# Mutating an antibody Fv against N-acetylglutamate synthase

The surface of N-acetylglutamate synthase covered by this antibody combines strands and loops, with charged side chains surrounding a few hydrophobic ones. Nothing here was measured: all structures and binding outcomes were computational predictions.

Target: MRIDYDGRQFRKLESTDGVVAVYHQRDDLVWADFAGGPVRRGSVAGTCSEDGTLRLAYTMVLTGGEVIAGHSTNTPEEGADGELLLREEWERYGPHAESGTSYLSEVTERQKQEAVR

Starting Fv: VH: QVQLVQSGAEVKKPGASVKVSCKASGYNSAIYPMHWVRQAPGQGLEWMGYILPIEDQIKYNEKFKGKATMTSDTSASTAYMELSSLRSDDTAVYYCARANGPIYSIAYWGQGTTVTVSS VL: DIVMTQSPSTLSASVGDRVTITCKASQSISSELAWYQQKPGKAPKLLISDADFLLSGVPSRFSGSGSGTEFTLTISSLQPDDFATYFCQQYKSSSLTFGQGTKLEIK

A model of the two together, with the target as the first chain:
């Protein structure tokens, strides 16, 4: 089933004070900017397939000054509480090359979350 | 249906260790943090930390570093919390708990495990 | 760490009373606050999340309010089942902290 990511927000499952990414979408094009926690600034761009899978390239600058580039495949899944999860299979390029899997959870629409600046 | 079932009560002597288990069912426990919370007799609730198996991530409350060790066995859907070098002030009920998905309040609690350290 | 301070520590009341319990955070937690009820020998039960969102199955006589640093839990008409200890908890930080608790006793 196709997923429309436009205006939807995601963050890591374990963190309430961390990075929140606000996604934008036009047709199959998806992009987002993010910041928070260990990330001073980050950006992603990529494509959304018919099943809602995202193929993204990302860059970010960490609070320690590191500059990271990488890519990920984000697969939509239904979470235990009915929320939308993205299973993120990621790989970083360059001298700190590594890969892993993490999960992002959609931030529910709440009046107070809309005010986060 | 989400259930967290903990191991039974333990009576230990000072200096011993204890390992509390928490078996999760009704969801994929490998991809959600499992929190541990303690409550000393007549006292309030105190967060000890969490473990998130999929990312090999553990966060401890600084107060419990060196006292508590959290581990998991994802094939058994079981989290563990081990307390070392037990003292009488480690006597408490220890809860495992899972936060409600997108809002992070703690919706699911184990029944608690009473650890008594007798001098 | 964000310190959560509850008042009062103990509250005596009668069935039918309106009671209010307050919780103060040492810094702004926005609305990322939960309220729990705990009865002797039992695990805590989540009543309210996001400061004012009442969970399904929780009686409508319970309500929460507040944002920033000051929050309240109100029981509009106290029932026998409501005598318990109540805790607030912030989740603005991933280092979770609880208030010290308010014991609600029958007068």
């Amino acid at each position: 089933m196709r997923i429309d990511y436009d205006g939807r927000q995601f963050r890591k499952l374990e963190s309430t004070d961390g990075v929140v990414a606000v996604y934008h979408q036009r047709d199959d094009l998806v992009w987002a900017d993010f910041a928070g926690g260990p990330v001073r600034r980050g950006s992603v761009a990529g494509t959304c397939s018919e099943d809602g899978t995202l193929r993204l390239a990302y860059t970010m600058v960490l609070t320690g000054g590191e500059v990271i580039a990488g890519h990920s495949t984000n697969t939509p899944e239904e979470g235990a509480d009915g929320e939308l999860l993205l299973r993120e299979e990621w790989e970083r390029y360059g001298p700190h090359a590594e890969s892993g899997t993490s999960y992002l959870s959609e931030v529910t629409e709440r009046q107070k979350q809309e005010a986060v600046r | 249906q989400v259930q967290l079932v903990q191991s039974g009560a333990e009576v230990k002597k000072p200096g011993a260790s204890v390992k509390v288990s928490c078996k999760a069912s009704g969801y994929n426990s490998a991809i959600y943090p499992m929190h541990w919370v303690r409550q000393a007799p007549g006292q309030g609730l105190e967060w000890m930390g969490y473990i998130l198996p999929i990312e090999d991530q553990i966060k401890y409350n600084e107060k419990f570093k060196g006292k508590a060790t959290m581990t998991s066995d994802t094939s058994a859907s079981t989290a563990y919390m081990e307390l070392s070098s037990l003292r009488s002030d480690d006597t408490a009920v220890y809860y495992c708990a899972r936060a409600n998905g997108p809002i992070y309040s703690i919706a699911y609690w184990g029944q608690g495990t009473t650890v008594t350290v007798s001098s | 760490d964000i310190v959560m301070t509850q008042s009062p520590s103990t509250l005596s009341a009668s069935v039918g009373d309106r009671v209010t319990i307050t919780c103060k955070a040492s810094q702004s937690i926005s609305s990322e606050l939960a309220w729990y009820q705990q009865k002797p020998g039992k695990a805590p039960k989540l009543l309210i999340s996001d400061a004012d969102f009442l969970l399904s199955g929780v009686p409508s006589r319970f309500s929460g309010s507040g944002s920033g640093t000051e929050f309240t839990l109100t029981i509009s008409s106290l029932q026998p089942d409501d005598f318990a200890t109540y805790f607030c908890q912030q989740y603005k930080s991933s280092s979770l902290t609880f208030g010290q608790g308010t014991k609600l006793e029958i007068k």

Residues are numbered sequentially along each chain, not by an antibody convention. Each variant was built from and compared with the template, the best design up to that point.

## Heavy-chain Y27→F and R98→K

Heavy-chain Y27→F with R98→K gave lower predicted affinity. Y27 had only grazed target A80, whereas R98 in CDR-H3 had formed a salt bridge with target D81. Lysine keeps the charge but lacks arginine's broad hydrogen-bonding group. That may have mattered, but no reliable pose emerged, and both mutations were dropped.

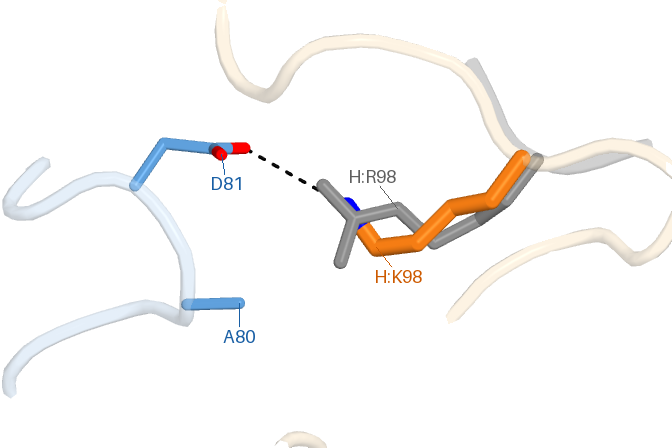
Heavy-chain R98→K beside target A80 and D81, with the old side chain gray, the new one orange and target residues blue. Here and below, any dashes link polar atoms that lie close in one sampled model; the text counts only contacts that most of the models share.

## Heavy-chain G101→P and light-chain Y91→G

Combining heavy-chain G101→P and light-chain Y91→G was far inferior by the score, so the template stayed. The original backbones had hydrogen-bonded to target D81 and T16, respectively. The variant could not be placed confidently. Proline removes a backbone NH and glycine adds flexibility, so either could have unsettled its loop.

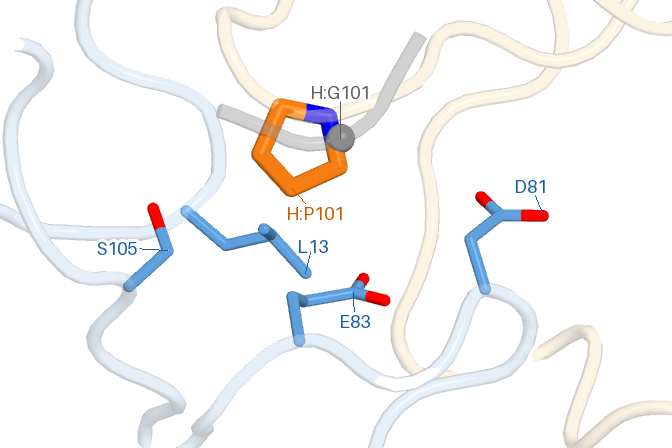
Heavy-chain G101→P with target L13, D81, E83 and S105.

## Heavy-chain Y32→F and Q57→S

Predicted affinity was much lower with heavy-chain Y32→F and Q57→S, and neither was kept. Y32 in CDR-H1 had rested against target L13 and A80, hydrogen-bonding to E83 and the A80 backbone. Q57 in CDR-H2 had contacted target E14. The new pose was uncertain, but phenylalanine lacks tyrosine's hydroxyl, and serine has less reach than glutamine.

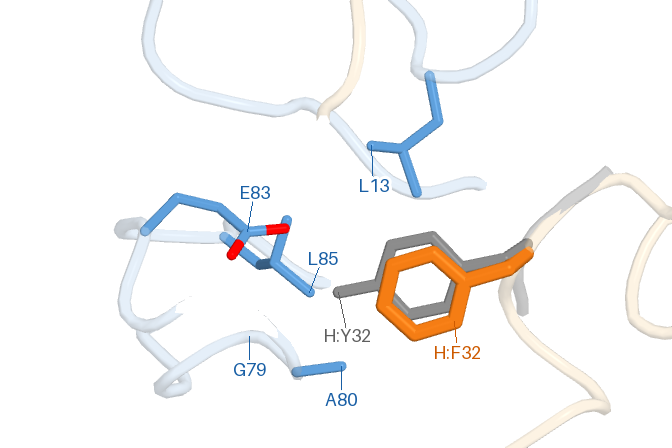
Heavy-chain Y32→F, overlaid on the template's pose, with target L13, A80 and E83.

## Heavy-chain E55→L and light-chain S31→D

The variant carrying heavy-chain E55→L and light-chain S31→D was greatly inferior by the score and was discarded. E55 in CDR-H2 had touched target S102 and formed a salt bridge with K12, despite lying near the like-charged E14. Light-chain S31 had no consistent contact. No dependable pose resulted, possibly because leucine cannot form that bridge.

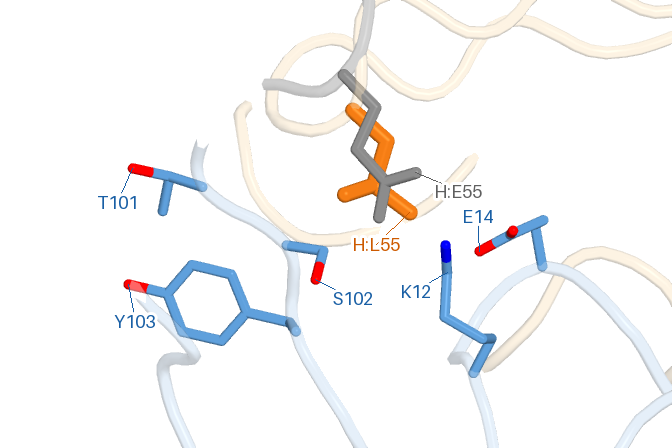
Heavy-chain E55→L, overlaid on the template's pose, with target K12, E14 and S102.

## Heavy-chain I31→F and Q57→H

With heavy-chain I31→F and Q57→H, predicted affinity was far lower, leaving the template unchanged. I31 in CDR-H1 had leaned on target Y103, and Q57 on target E14. Rigid rings may have fitted poorly there, though the modelled complex was too uncertain to tell.

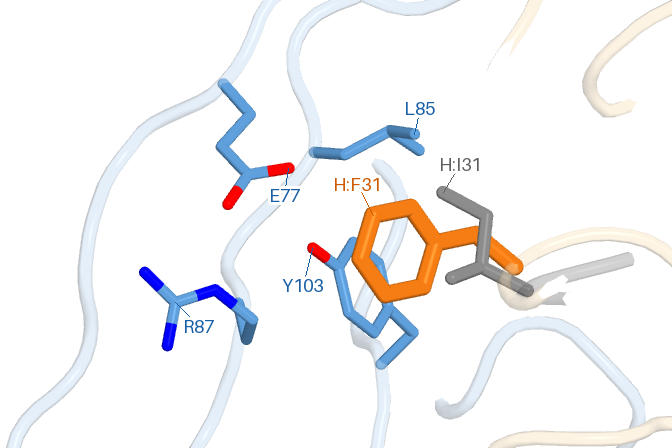
Heavy-chain I31→F near target E77, L85, R87 and Y103.

## Heavy-chain Y32→S and light-chain D52→Y

Heavy-chain Y32→S plus light-chain D52→Y proved far inferior by the score and was set aside. Serine removed the ring that had covered target L13 and A80, while tyrosine removed the CDR-L2 charge that had paired with target K112. Either loss might explain why no convincing pose was found.

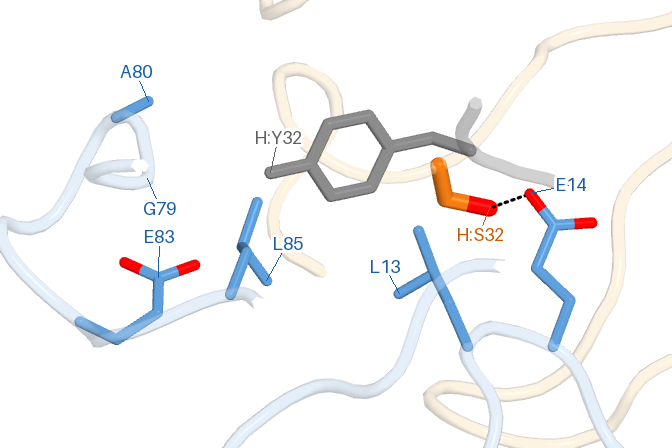
Heavy-chain Y32→S among target L13, A80 and E83.

## Heavy-chain P102→K

Heavy-chain P102→K alone gave much higher predicted affinity, and this variant became the template. The CDR-H3 proline had brushed target R11, E83, S105, E106 and T108; lysine made similarly faint contact with D81, G82 and E83.

The pose shifted, however. Heavy-chain N100 gained packing and a hydrogen bond with target D81, and heavy-chain L52 replaced Y104 against target L13. Target E14 lost both its packing with heavy-chain Q57 and its unfavorable closeness to heavy-chain E55. Lysine's own contacts explained little, but a freer backbone or a positive charge near an acidic patch may have helped.

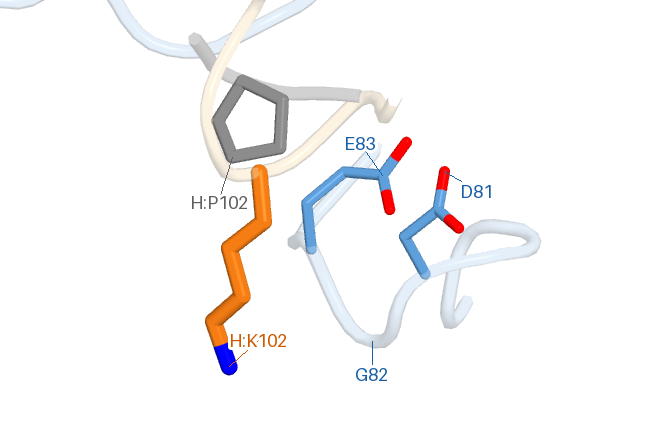
Heavy-chain P102→K, with the old binder overlaid on the new pose, beside target D81, G82 and E83.

## Heavy-chain K102→L and A107→L

By the score, heavy-chain K102→L with A107→L was far inferior, and neither was retained. K102 had lain loosely against target D81, G82 and E83, while A107 had no regular target partner. Without a trustworthy pose, lost charge and crowding within CDR-H3 both remained possible causes.

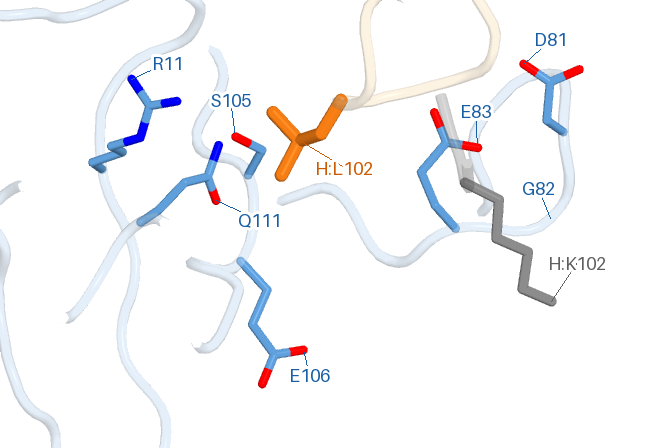
Heavy-chain K102→L, overlaid on the template's pose, with target D81, G82 and E83.

## Heavy-chain K102→L and light-chain K92→Y

Pairing heavy-chain K102→L with light-chain K92→Y lowered predicted affinity, so both lysines stayed. In a shifted pose, leucine packed against target D81, E83, Q111 and A115, where lysine's contacts had been faint. In CDR-L3, a salt bridge to target E114 gave way to a backbone hydrogen bond to T16, and heavy-chain E55 again approached target E14. Extra packing apparently did not offset poorer charge pairing.

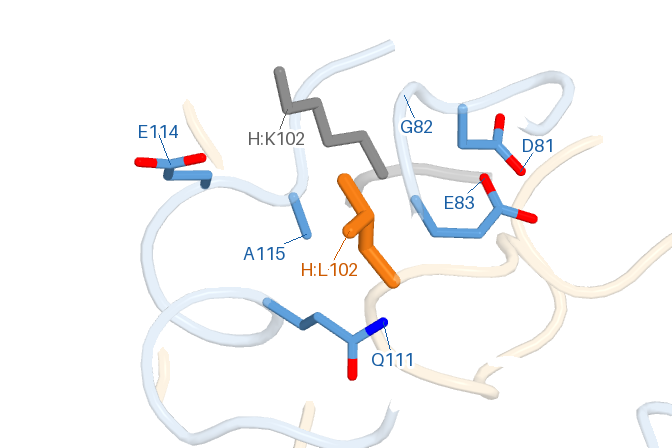
Heavy-chain K102→L with target D81, E83, Q111 and A115.

## Heavy-chain R98→S

The single mutation heavy-chain R98→S left predicted affinity much lower and was rejected. Short, neutral serine could not reproduce the salt bridge to target D81, and the binder's placement became uncertain. With no accompanying mutation, this result pointed directly to the arginine's importance.

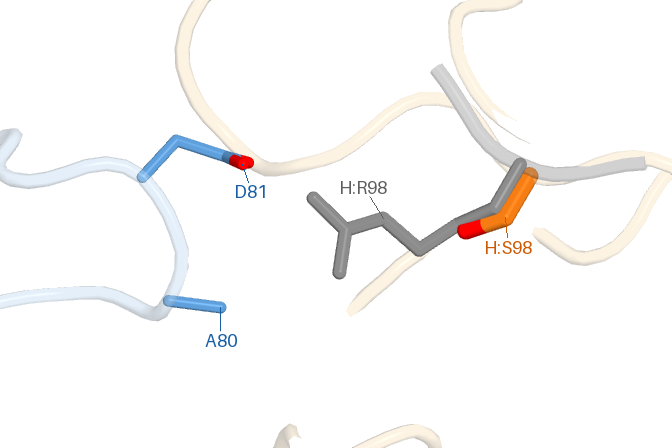
Heavy-chain R98→S, overlaid on the template's pose, near target A80 and D81.

## Heavy-chain Q57→K and light-chain E32→Y

Heavy-chain Q57→K with light-chain E32→Y was superior by the score, and both entered the template. Q57 had by now only skimmed target E14; lysine formed a salt bridge with it. In CDR-L1, E32 had lacked a steady partner, whereas tyrosine hydrogen-bonded to target R11 and lay against T16 and Q111. As the pose moved, heavy-chain Y32 and P33 replaced L52 against target L13. Both mutations plausibly helped, but their contributions were not separated.

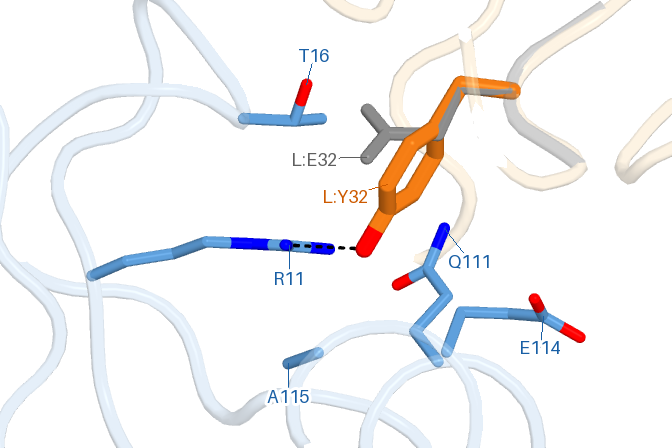
Light-chain E32→Y, with the old binder overlaid on the new pose, beside target R11, T16 and Q111.

## Heavy-chain K102→L and light-chain Y32→E

Much lower predicted affinity followed heavy-chain K102→L and light-chain Y32→E, so the template stood. Leucine kept lysine's contact with target E83 and added D81. Glutamate, however, lost tyrosine's contacts with target R11 and Q111 and scarcely reached T16. Heavy-chain G101 and Y104 also lost hydrogen bonds to target S105 and K12, respectively. Every variant with leucine at heavy-chain 102 had fared worse, but always alongside another mutation.

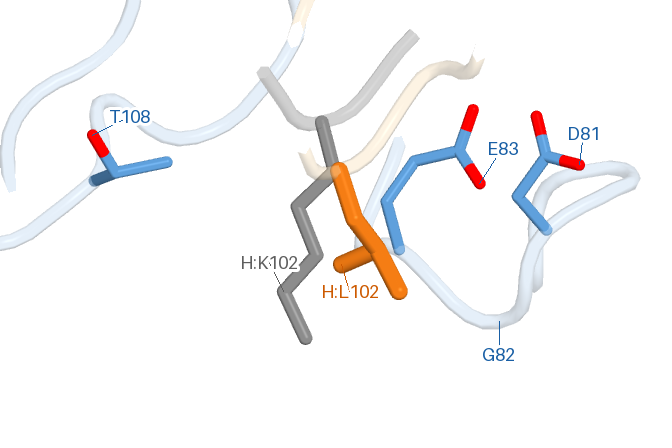
Heavy-chain K102→L near target D81, G82, E83 and T108.

## Heavy-chain N100→Q and Y108→R

Together, heavy-chain N100→Q and Y108→R were far inferior by the score and went no further. Both original CDR-H3 residues had pressed against target D81, with Y108 also hydrogen-bonding to it. The variant had no well-defined pose, suggesting that added positive charge could not substitute for fit around this aspartate.

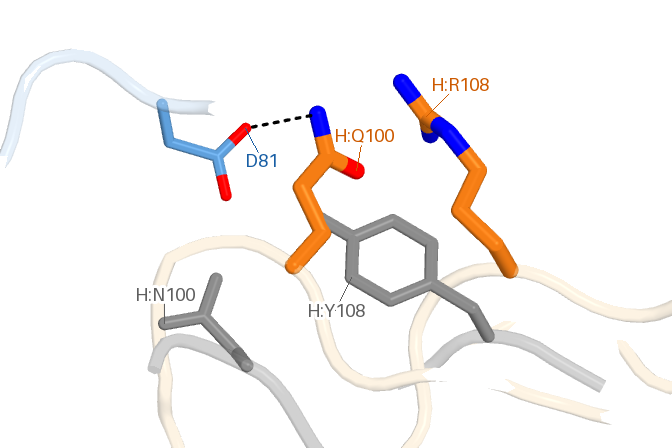
Heavy-chain N100→Q and Y108→R around target D81.

## Heavy-chain I103→T and light-chain S30→Y

Predicted affinity was higher with heavy-chain I103→T and light-chain S30→Y, and both were kept. Threonine preserved isoleucine's backbone hydrogen bond to target Q111. Light-chain S30 had hardly reached target E114, whereas tyrosine lay against E114 and R117. Neighboring light-chain S31 and Y32 also gained contacts with E114, while heavy-chain Y104 lost its packing against target S105. Broader CDR-L1 coverage was a plausible explanation, although threonine may have contributed.

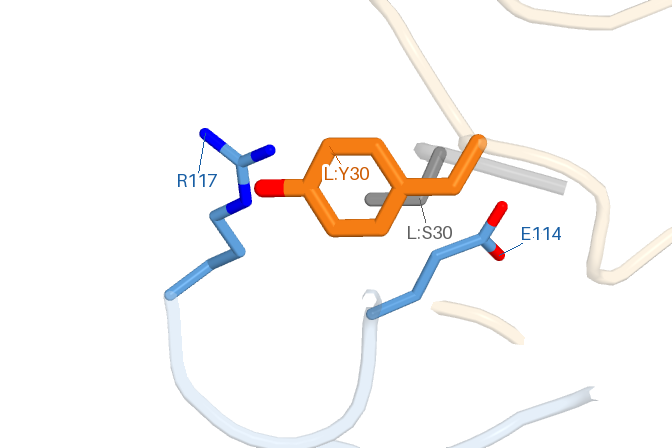
Light-chain S30→Y beside target E114 and R117.

## The resulting design

The best design carried heavy-chain Q57→K, P102→K and I103→T with light-chain S30→Y and E32→Y. Its modelled interface was confident, and its predicted affinity was far higher than the starting Fv's.

Final Fv: VH: QVQLVQSGAEVKKPGASVKVSCKASGYNSAIYPMHWVRQAPGQGLEWMGYILPIEDKIKYNEKFKGKATMTSDTSASTAYMELSSLRSDDTAVYYCARANGKTYSIAYWGQGTTVTVSS VL: DIVMTQSPSTLSASVGDRVTITCKASQSIYSYLAWYQQKPGKAPKLLISDADFLLSGVPSRFSGSGSGTEFTLTISSLQPDDFATYFCQQYKSSSLTFGQGTKLEIK

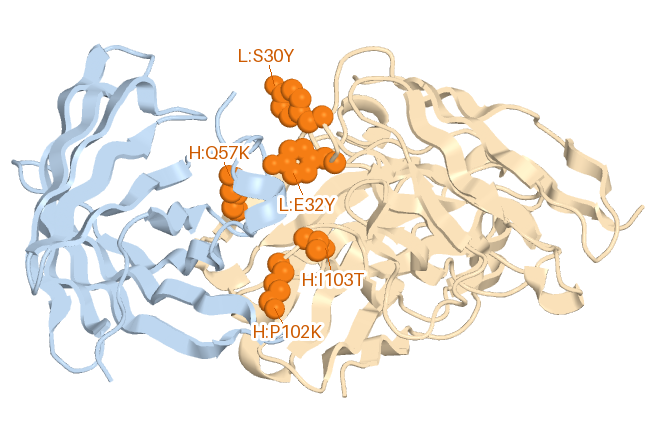
The final complex, with the target pale blue, the binder pale orange and side chains that differ from the start as orange spheres.

## What this target wants from a binder

The predictions favored a closely fitted polar setting for target D81 and E83: arginine at heavy-chain 98, asparagine at 100, glycine at 101, lysine at 102 and tyrosines at 32 and 108. Only R98 and K102 were supported by single mutations. Elsewhere, they favored complementary charges, with heavy-chain E55 facing target K12 and heavy-chain K57 facing target E14. Aliphatic heavy-chain I31 and I54 covered target Y103, heavy-chain Y104 lay along target R11 to T16, and tyrosines at light-chain 30 and 32 extended coverage over target Q111, E114 and R117.

The predictions argued against removing salt bridges or interface tyrosines, placing proline at heavy-chain 101 or 102, and trading polar complementarity for hydrophobic bulk.